The target is a DUF86 domain-containing protein from Mycolicibacterium, and the sequence used may be just one domain of it. The binder is a 64-residue minibinder.

Target sequence: MGLNSVQRERICGHLEFGVSRLRDLKASDVPSRAALENVDVLDAVLMKLQGAGESLHGVERAVNPKRKEDSKDPHYLDVRYPSEHWKGARHLRNIISHGYVTVDNDIVWDVIQNHVDGLIADMIAVIRDLSP

Starting binder: QDSSWGGAFLFKFRNRAGKLVYQVYRFDDDGSDKAELDLQSEDRAEARRRLEELRREYEERRRR

In silico complex, binder last:
Amino acid sequence: MGLNSVQRERICGHLEFGVSRLRDLKASDVPSRAALENVDVLDAVLMKLQGAGESLHGVERAVNPKRKEDSKDPHYLDVRYPSEHWKGARHLRNIISHGYVTVDNDIVWDVIQNHVDGLIADMIAVIRDLSP
Amino acid sequence: QDSSWGGAFLFKFRNRAGKLVYQVYRFDDDGSDKAELDLQSEDRAEARRRLEELRREYEERRRR
């Protein structure tokens, strides 16, 4: 499955945006699970996680611009660059975008502690593989 | 640990009466990323147990 140079640039742009949001989350240095009880802290974290998930949808749109919203076909990233983090980030983002619910604090804390670093690493690995 | 963090999530909101309500969403393991509300409950422990069950099922399907 070959990508043209425009697609590669767009994919990297989306992933760089996602990495930037996640690095902002890391830089905020949430000190503990209890810090998430502050709604402003929790909302800031969720906004950054949502941005990362949106970047993954942007990658798919760059590869498959005519993809239907309800398509069951696997995403480009899941096939070409398999990672446990792609579906996690996309799934979390899909629910956050509703705006009338919030994620349980223990779930958010688990993502921060156990998954953000790996997600960043996998996004960077794709950027490097697609860059000359 | 090799566990995925996708497939199911636990959410909460305060209803009009001011009570916390918990929602467990599950996702299909295809490319649609569609969420379905699996359980809504005022009992957090019930919601947590359901979340953990769904995540185990998701992990089992992924490993096949």
């Amino acid at each position: 499955m070959g990508l043209n140079s425009v697609q590669r640039e767009r994919i990297c742009g989306h992933l760089e945006f996602g990495v930037s949001r996640l690095r902002d989350l890391k830089a905020s240095d949430v000190p503990s699970r209890a810090a998430l009880e502050n709604v402003d802290v929790l909302d800031a974290v969720l906004m950054k996680l949502q941005g990362a998930g949106e970047s993954l949808h942007g990658v798919e749109r760059a590869v498959n611009p005519k993809r239907k919203e309800d398509s069951k076909d696997p995403h480009y990233l899941d096939v070409r660059y398999p990672s446990e983090h792609w579906k996690g980030a996309r799934h979390l983002r899909n629910i956050i975008s509703h705006g009338y619910v919030t994620v349980d604090n223990d779930i958010v804390w688990d993502v921060i502690q156990n998954h953000v670093d790996g997600l960043i690493a996998d996004m960077i690995a794709v950027i490097r593989d697609l860059s000359p | 640990q090799d566990s995925s963090w996708g497939g199911a999530f636990l959410f909460k909101f305060r209803n009009r009466a001011g009570k916390l309500v918990y929602q467990v969403y599950r996702f299909d393991d295809d490319g649609s990323d569609k969420a379905e509300l699996d359980l809504q409950s005022e009992d957090r422990a019930e919601a947590r147990r359901r979340l953990e069950e769904l995540r185990r099922e998701y992990e089992e399907r992924r490993r096949r």

The site covers a helical face of the target, including His91, Leu92 and Ile95, and the loops at Arg67 to His75 and Tyr100 to Asp104. All structures and binding outcomes here are computed predictions, with no experimental affinity data behind them. Each step makes one or more swaps in the current lead, initially the starting binder, and is compared with it.

The first step is F13H, in the binder's first strand, where Phe13 rests against the target's Val101. The variant's predicted affinity is on a par with the current lead's, and the swap is not kept. Histidine reaches the same valine, which suggests that a smaller, more polar ring serves equally well here.

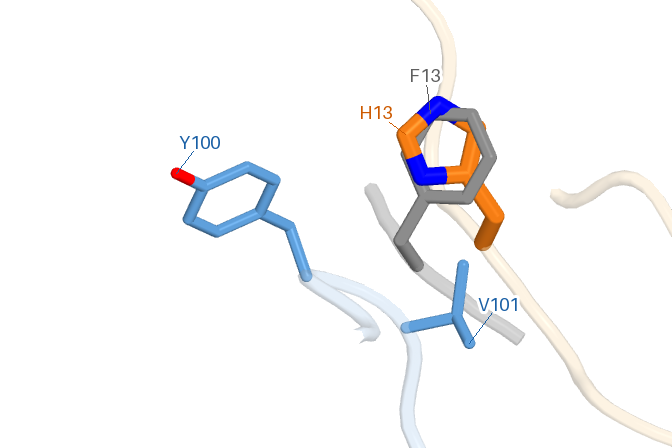
F13H near the target's Tyr100 and Val101, with the old side chain in gray, the new one in orange and target residues in blue. The close-ups each come from a single predicted structure, whose polar contacts are dashed; the text follows the consensus of the predictions, so the two can differ.

D33Y replaces a binder loop aspartate that forms a salt bridge with the target's Arg90 and hydrogen bonds with His91 and, through the backbone, Asn94. The modelled complex is likely looser than with the current lead. Tyrosine lies against the target's His75, Lys87, Arg90 and His91 and hydrogen-bonds to Asp78, but this apparently cannot make up for the lost charge pairing and original bonds.

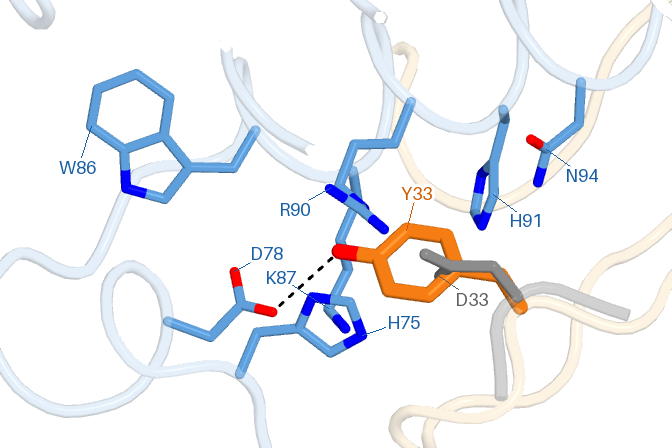
D33Y among the target's His75, Asp78, Lys87, Arg90, His91 and Asn94.

D33T puts a small polar residue in place of the same Arg90 partner. With it, the binder is expected to underperform the current lead. Threonine keeps the backbone bond to the target's Asn94 and touches His57, but the salt bridge goes, as does the bond from binder Ser32 to target Ser71. Since both a large and a small neutral replacement fall short, the negative charge probably matters.

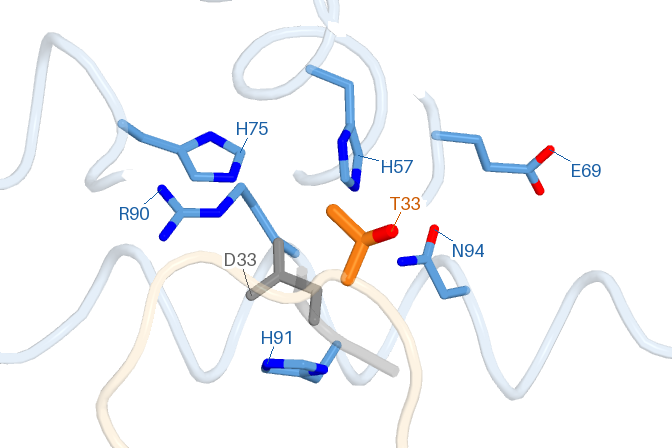
D33T near the target's His57, Arg90, His91 and Asn94.

F27L+G31D+S32T+K34I reworks that binder loop. Phe27 sits on the target's His91 and Ile95, the backbone of Gly31 and Ser32 bonds to Arg67, Ser71, Lys72 and His75, and Lys34 has no lasting contact. The variant reduces predicted binding. No reliable bound arrangement emerges, so the loop's fit may be disturbed, but no single swap can be blamed.

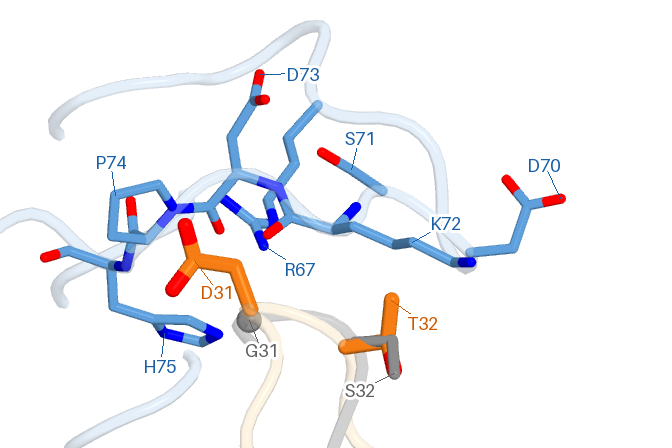
G31D+S32T laid onto the earlier design's pose, beside the target's Arg67 and Asp70 to His75.

F11A trims a ring in the binder's first strand that contacts the target's Ile95, Val101, Thr102 and Val103. With alanine in place, the binder is predicted to bind far better, and it becomes the current lead. Ala11 touches only Val101, while binder Phe9 now reaches Ile95. The large ring may have been crowding the interface, keeping the strand from settling against the target.

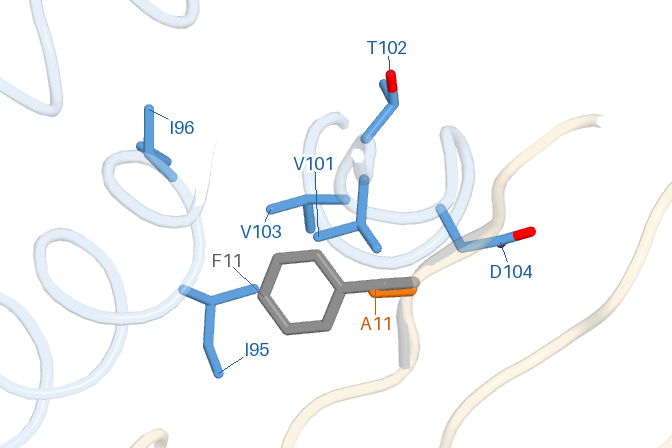
F11A beside the target's Ile95 and Val101 to Asp104.

F27Y adds a hydroxyl to the binder ring lying on the target's His91 and Ile95. The prediction is a looser binder than the current lead. Tyr27 contacts Lys87 and His91 but leaves Ile95, and binder Gly7, Lys12 and Ser32 lose their bonds to target His91, Asn105 and Ser71, respectively. The hydroxyl seems to draw the ring off its hydrophobic partner and shift its neighbors.

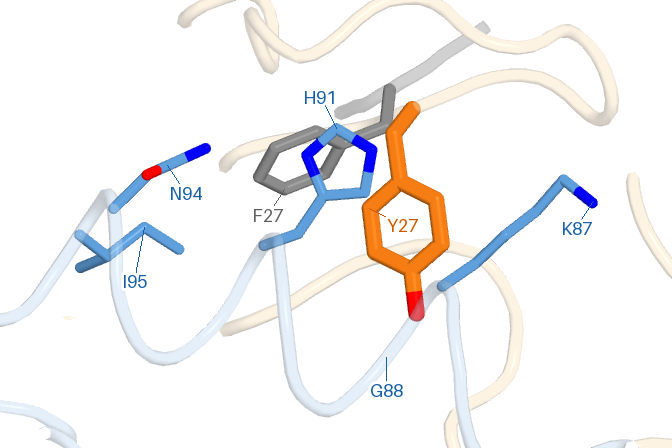
F27Y near the target's Lys87, His91 and Ile95.

Next comes W5D+G6I+K12R+F27L. Binder Trp5 hydrogen-bonds to the target's His85 and nestles among Gly88, Ala89, Leu92, Val111 and His115, while Gly6 grazes Gly88 and His91. Binder Lys12 bonds to Thr102 and Asn105, and Phe27 covers His91 and Ile95. Predicted affinity falls sharply, and the binder finds no dependable pose. Putting a charge into the tryptophan's largely nonpolar pocket is a plausible cause, though the other swaps may contribute.

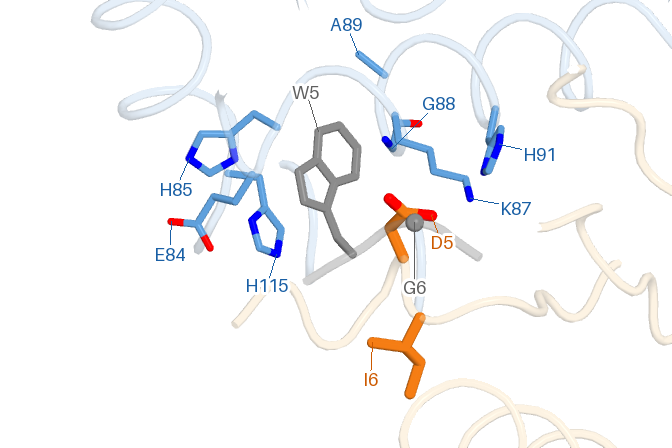
W5D+G6I near the target's His85, Gly88, Ala89, His91 and His115.

In Q1E+S4P+A11F+R44E, binder Gln1 has no stable partner, Ser4 brushes the target's Glu84, and Ala11 touches Val101. Arg44, on the binder's helix, forms salt bridges with the target's Asp104 and Asp106 but also lies near its like-charged Arg33. The complex is modelled as much looser than with the current lead. Phe11 meets the target's Ile95, Tyr100 and Val103, and Glu44 loses the salt bridges, although binder Arg48 picks up Asp104. Renewed bulk and an acid facing acids could both be costly.

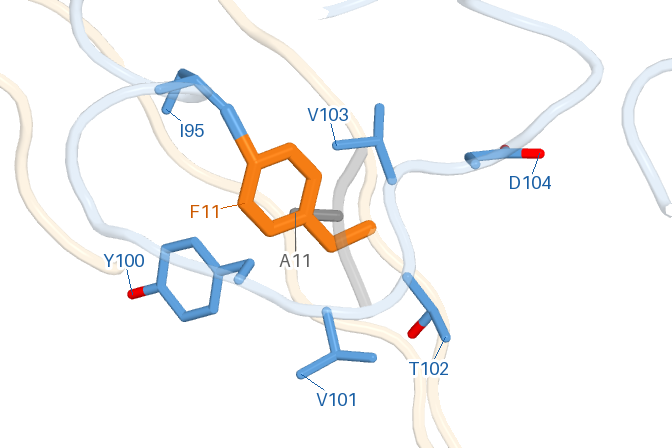
A11F beside the target's Ile95 and Tyr100 to Asp104.

F9M+A11Y+F27Y+G31R alters binder Phe9, which lies on the target's His91, Leu92, Ile95 and Ile107, along with Ala11 by Val101, Phe27 on His91 and Ile95, and Gly31 against the loop around Lys72. This binder is expected to trail the current lead by a wide margin. Met9 keeps only Ile107, Tyr11 spreads from His91 to Val103, Tyr27 leaves Ile95, and Arg31 loses the glycine's backbone bonds. The swaps cannot be separated, but the result fits the idea that position 11 has little room.

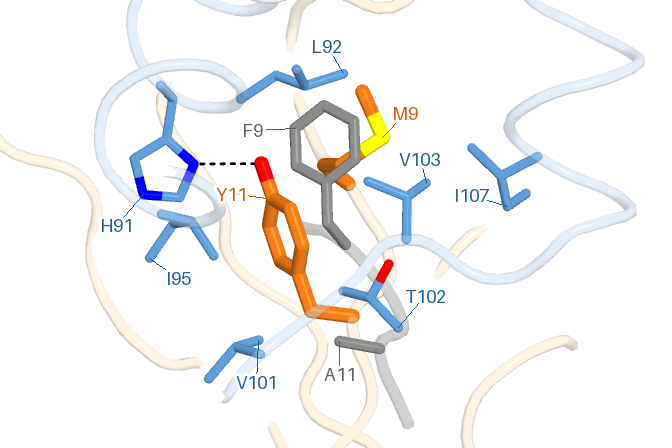
A11Y+F9M among the target's His91, Leu92, Ile95, Val101, Val103 and Ile107.

Q1M changes the binder's first residue, which has no regular contact with the target. It does essentially nothing to predicted binding and is not adopted. Methionine finds no partner either, as might be expected of a free chain end.

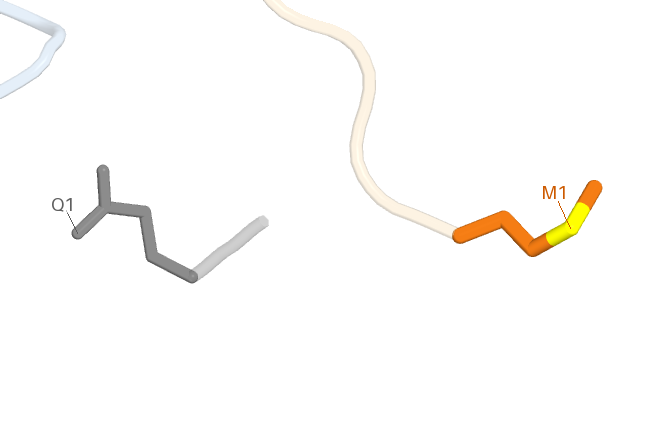
Q1M, with the old binder laid onto the new pose and no target residue close enough to draw.

Q1K+S3R+G6Q+R44H involves the binder's free Gln1, Ser3 and Gly6, which skim the target's Glu84 and Gly88/His91 respectively, and Arg44, paired with Asp104 and Asp106. The variant is predicted to bind about as well as the current lead, which stays. The Arg3 backbone bonds to the target's His115 and Gln6 meets Glu84 and Lys87, while His44 hardly reaches the aspartates. Gains may offset losses, or those salt bridges may be dispensable.

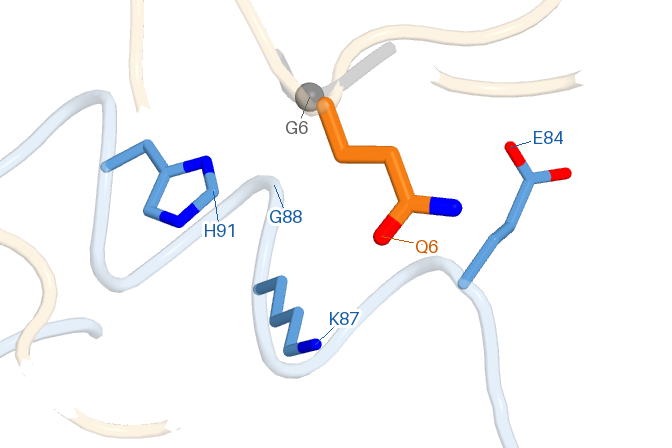
G6Q near the target's Glu84, Lys87, Gly88 and His91.

R64Q removes a charge from the binder's last residue, which makes no lasting target contact. The computed result is neither tighter nor looser, so the current lead stands. Glutamine also stays clear of the target, which probably explains the indifference.

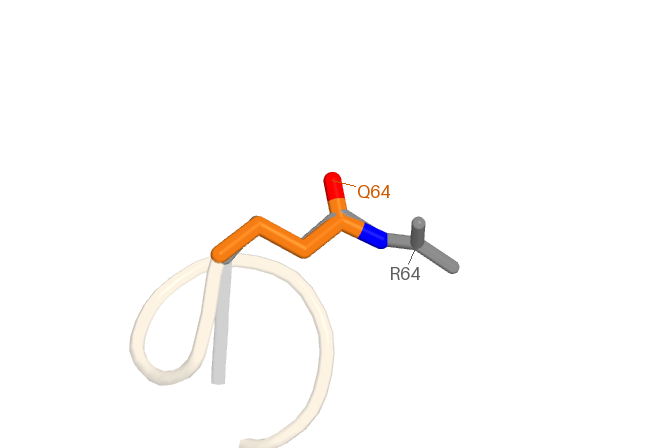
R64Q, with no target residue close enough to draw.

Q1H+A11P+S32Y+A35F changes the binder's unengaged Gln1, Ala11 at the target's Val101, Ser32 at Ser71 and Lys72, and Ala35, just within reach of Ile95 and His98. Predicted affinity shows a large loss, with no convincing placement of the binder. Proline lacks a backbone NH and can distort a strand, and the added rings may crowd the loop, but none is tested alone.

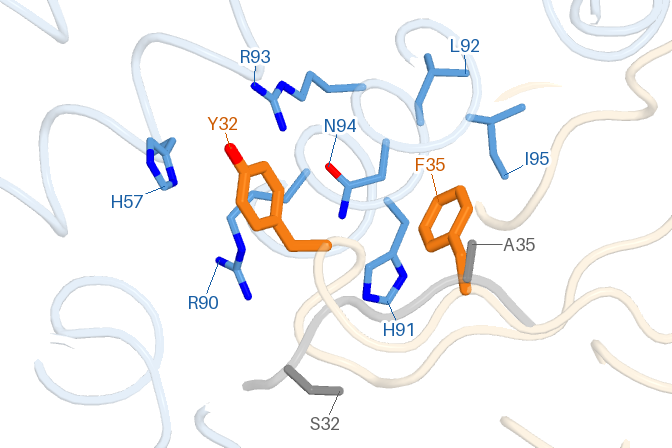
S32Y+A35F laid onto the earlier design's pose, near the target's His57 and Arg90 to Ile95.

D2S replaces binder Asp2, which has no consistent partner on the target. The modelled complex is likely no different in strength from the current lead's, and the swap is dropped. Serine only grazes the target's Glu84, apparently too lightly to matter.

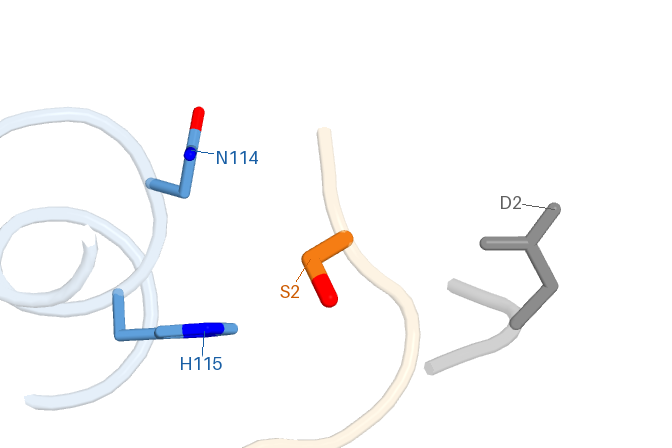
D2S near the target's Asn114 and His115, with the old binder laid onto the new pose.

R44K exchanges one positive residue for another where the binder's helix pairs with the target's Asp104 and Asp106. The variant is expected to track the current lead closely and does not replace it. Lysine keeps those salt bridges, and binder Lys12 adds one to Asp104. Either basic side chain appears to suit this acidic patch.

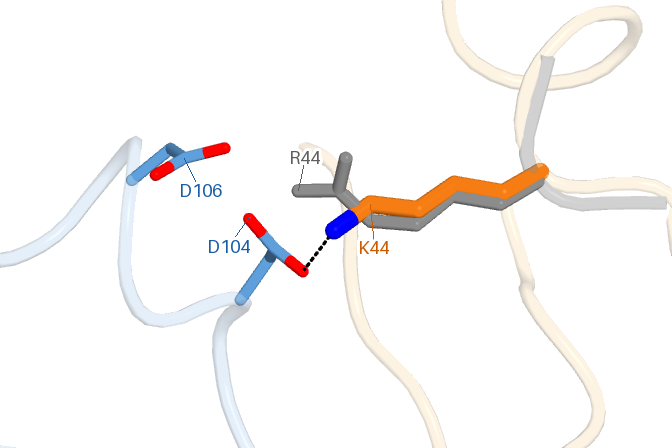
R44K facing the target's Asp104 and Asp106.

F9Q puts a polar side chain where binder Phe9 covers the target's His91, Leu92, Ile95 and Ile107. Predicted binding is essentially unchanged, as is the current lead. Glutamine still lies on Leu92 and Ile95, and binder Asp33 loses its hydrogen bond to His91. Neither the ring nor that bond seems essential.

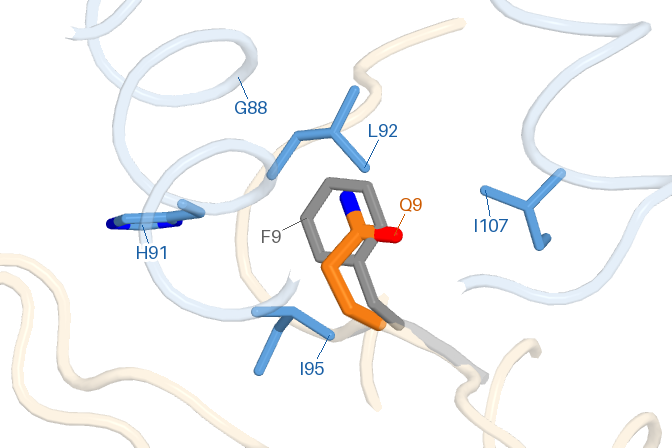
F9Q among the target's Gly88, His91, Leu92, Ile95 and Ile107.

G31N gives a side chain to the binder glycine whose backbone bonds to the target's Arg67, Lys72 and His75. The binder is predicted to bind worse than the current lead. Asn31 still bonds to these residues and also presses on Asp73 and Pro74, but binder Ser32 loses its backbone bond to Ser71. Glycine probably allows a close loop fit that a side chain upsets.

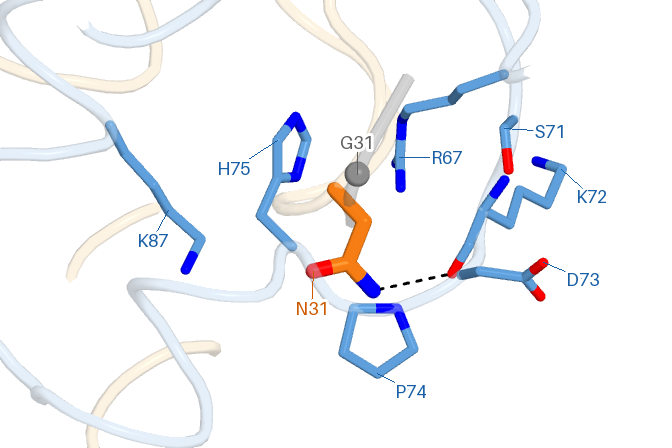
G31N against the target's Arg67 and Ser71 to His75.

In Q1M+S4N+R44K+E59A, binder Gln1 and Glu59 have no steady partners, Ser4 brushes the target's Glu84, and Arg44 pairs with Asp104 and Asp106. The combination gives a tighter predicted binder and becomes the current lead. The swapped positions keep much the same contacts, while binder Lys12 trades its Asn105 bond for a salt bridge to Asp104, and Gly6 takes over the His91 bond from Gly7. Q1M and R44K were each neutral alone, and R44K already brought that salt bridge, so the contacts do not explain the gain.

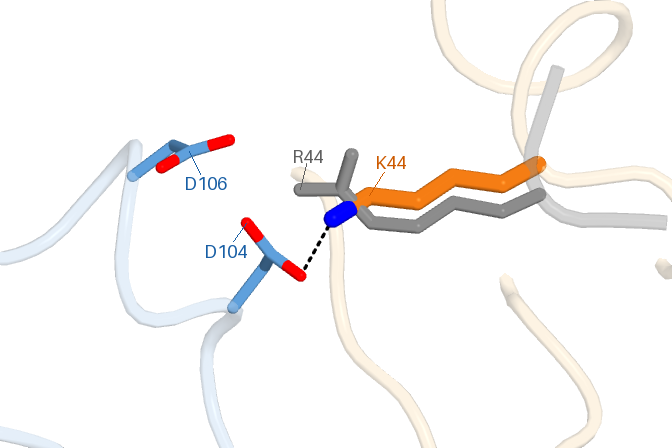
R44K within the combined variant, beside the target's Asp104 and Asp106.

L10F enlarges a binder strand residue that rests on the target's Asp104 and Ile107 and shares a backbone hydrogen bond with Asp104. Predicted affinity drops far below the current lead's. Phenylalanine keeps the same partners, and the His91 bond returns from binder Gly6 to Gly7. The contacts give no clear reason, though the rigid ring may fit less comfortably than leucine.

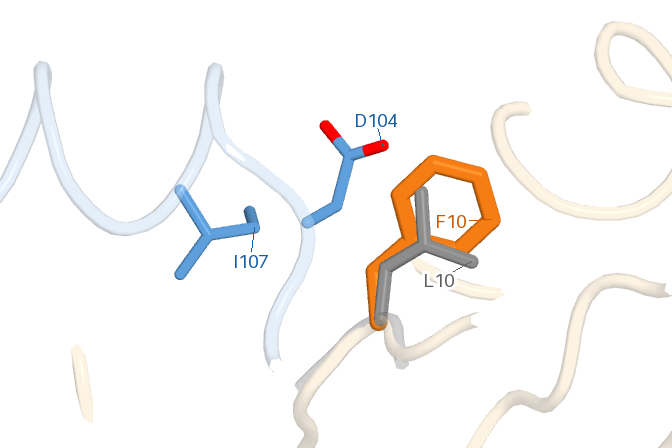
L10F against the target's Asp104 and Ile107.

The best design overall carries F11A and Q1M+S4N+R44K+E59A. It is predicted to bind far better than the starting binder, through a confidently modelled interface.

Final binder: MDSNWGGAFLAKFRNRAGKLVYQVYRFDDDGSDKAELDLQSEDKAEARRRLEELRREYAERRRR

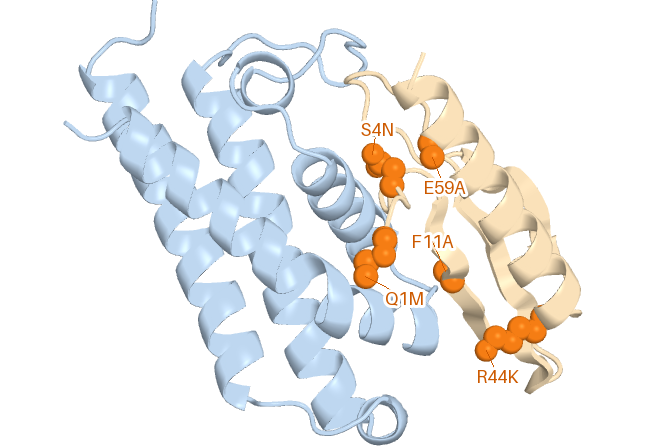
The final complex, with the target in pale blue, the binder in pale orange and side chains that differ from the start as orange spheres.

The predictions favor a binder whose first strand lies close along the target, with its backbone at positions 10 and 12 bonded to target Asp104 and Thr102. The clearest preferences are for a small residue, alanine, at binder position 11 and for leucine over phenylalanine at 10. Binder Trp5 fills the pocket between target His85, Leu92 and Val111 and looks worth keeping, although it was never swapped alone.

In the binder's loop, they favor phenylalanine at 27 over the target's His91 and Ile95, glycine at 31 against the Lys72 loop, and aspartate at 33 opposite Arg90. Lysine or arginine at binder position 44 complements target Asp104 and Asp106, though histidine is tolerated in one combination. Binder positions 9 and 13 accept glutamine and histidine, respectively, and single swaps at the chain ends make little difference. The things to avoid are aromatic bulk at 10 and 11, a hydroxyl on the ring at 27, a side chain at 31 and loss of the charge at 33, even when the replacement touches more of the target.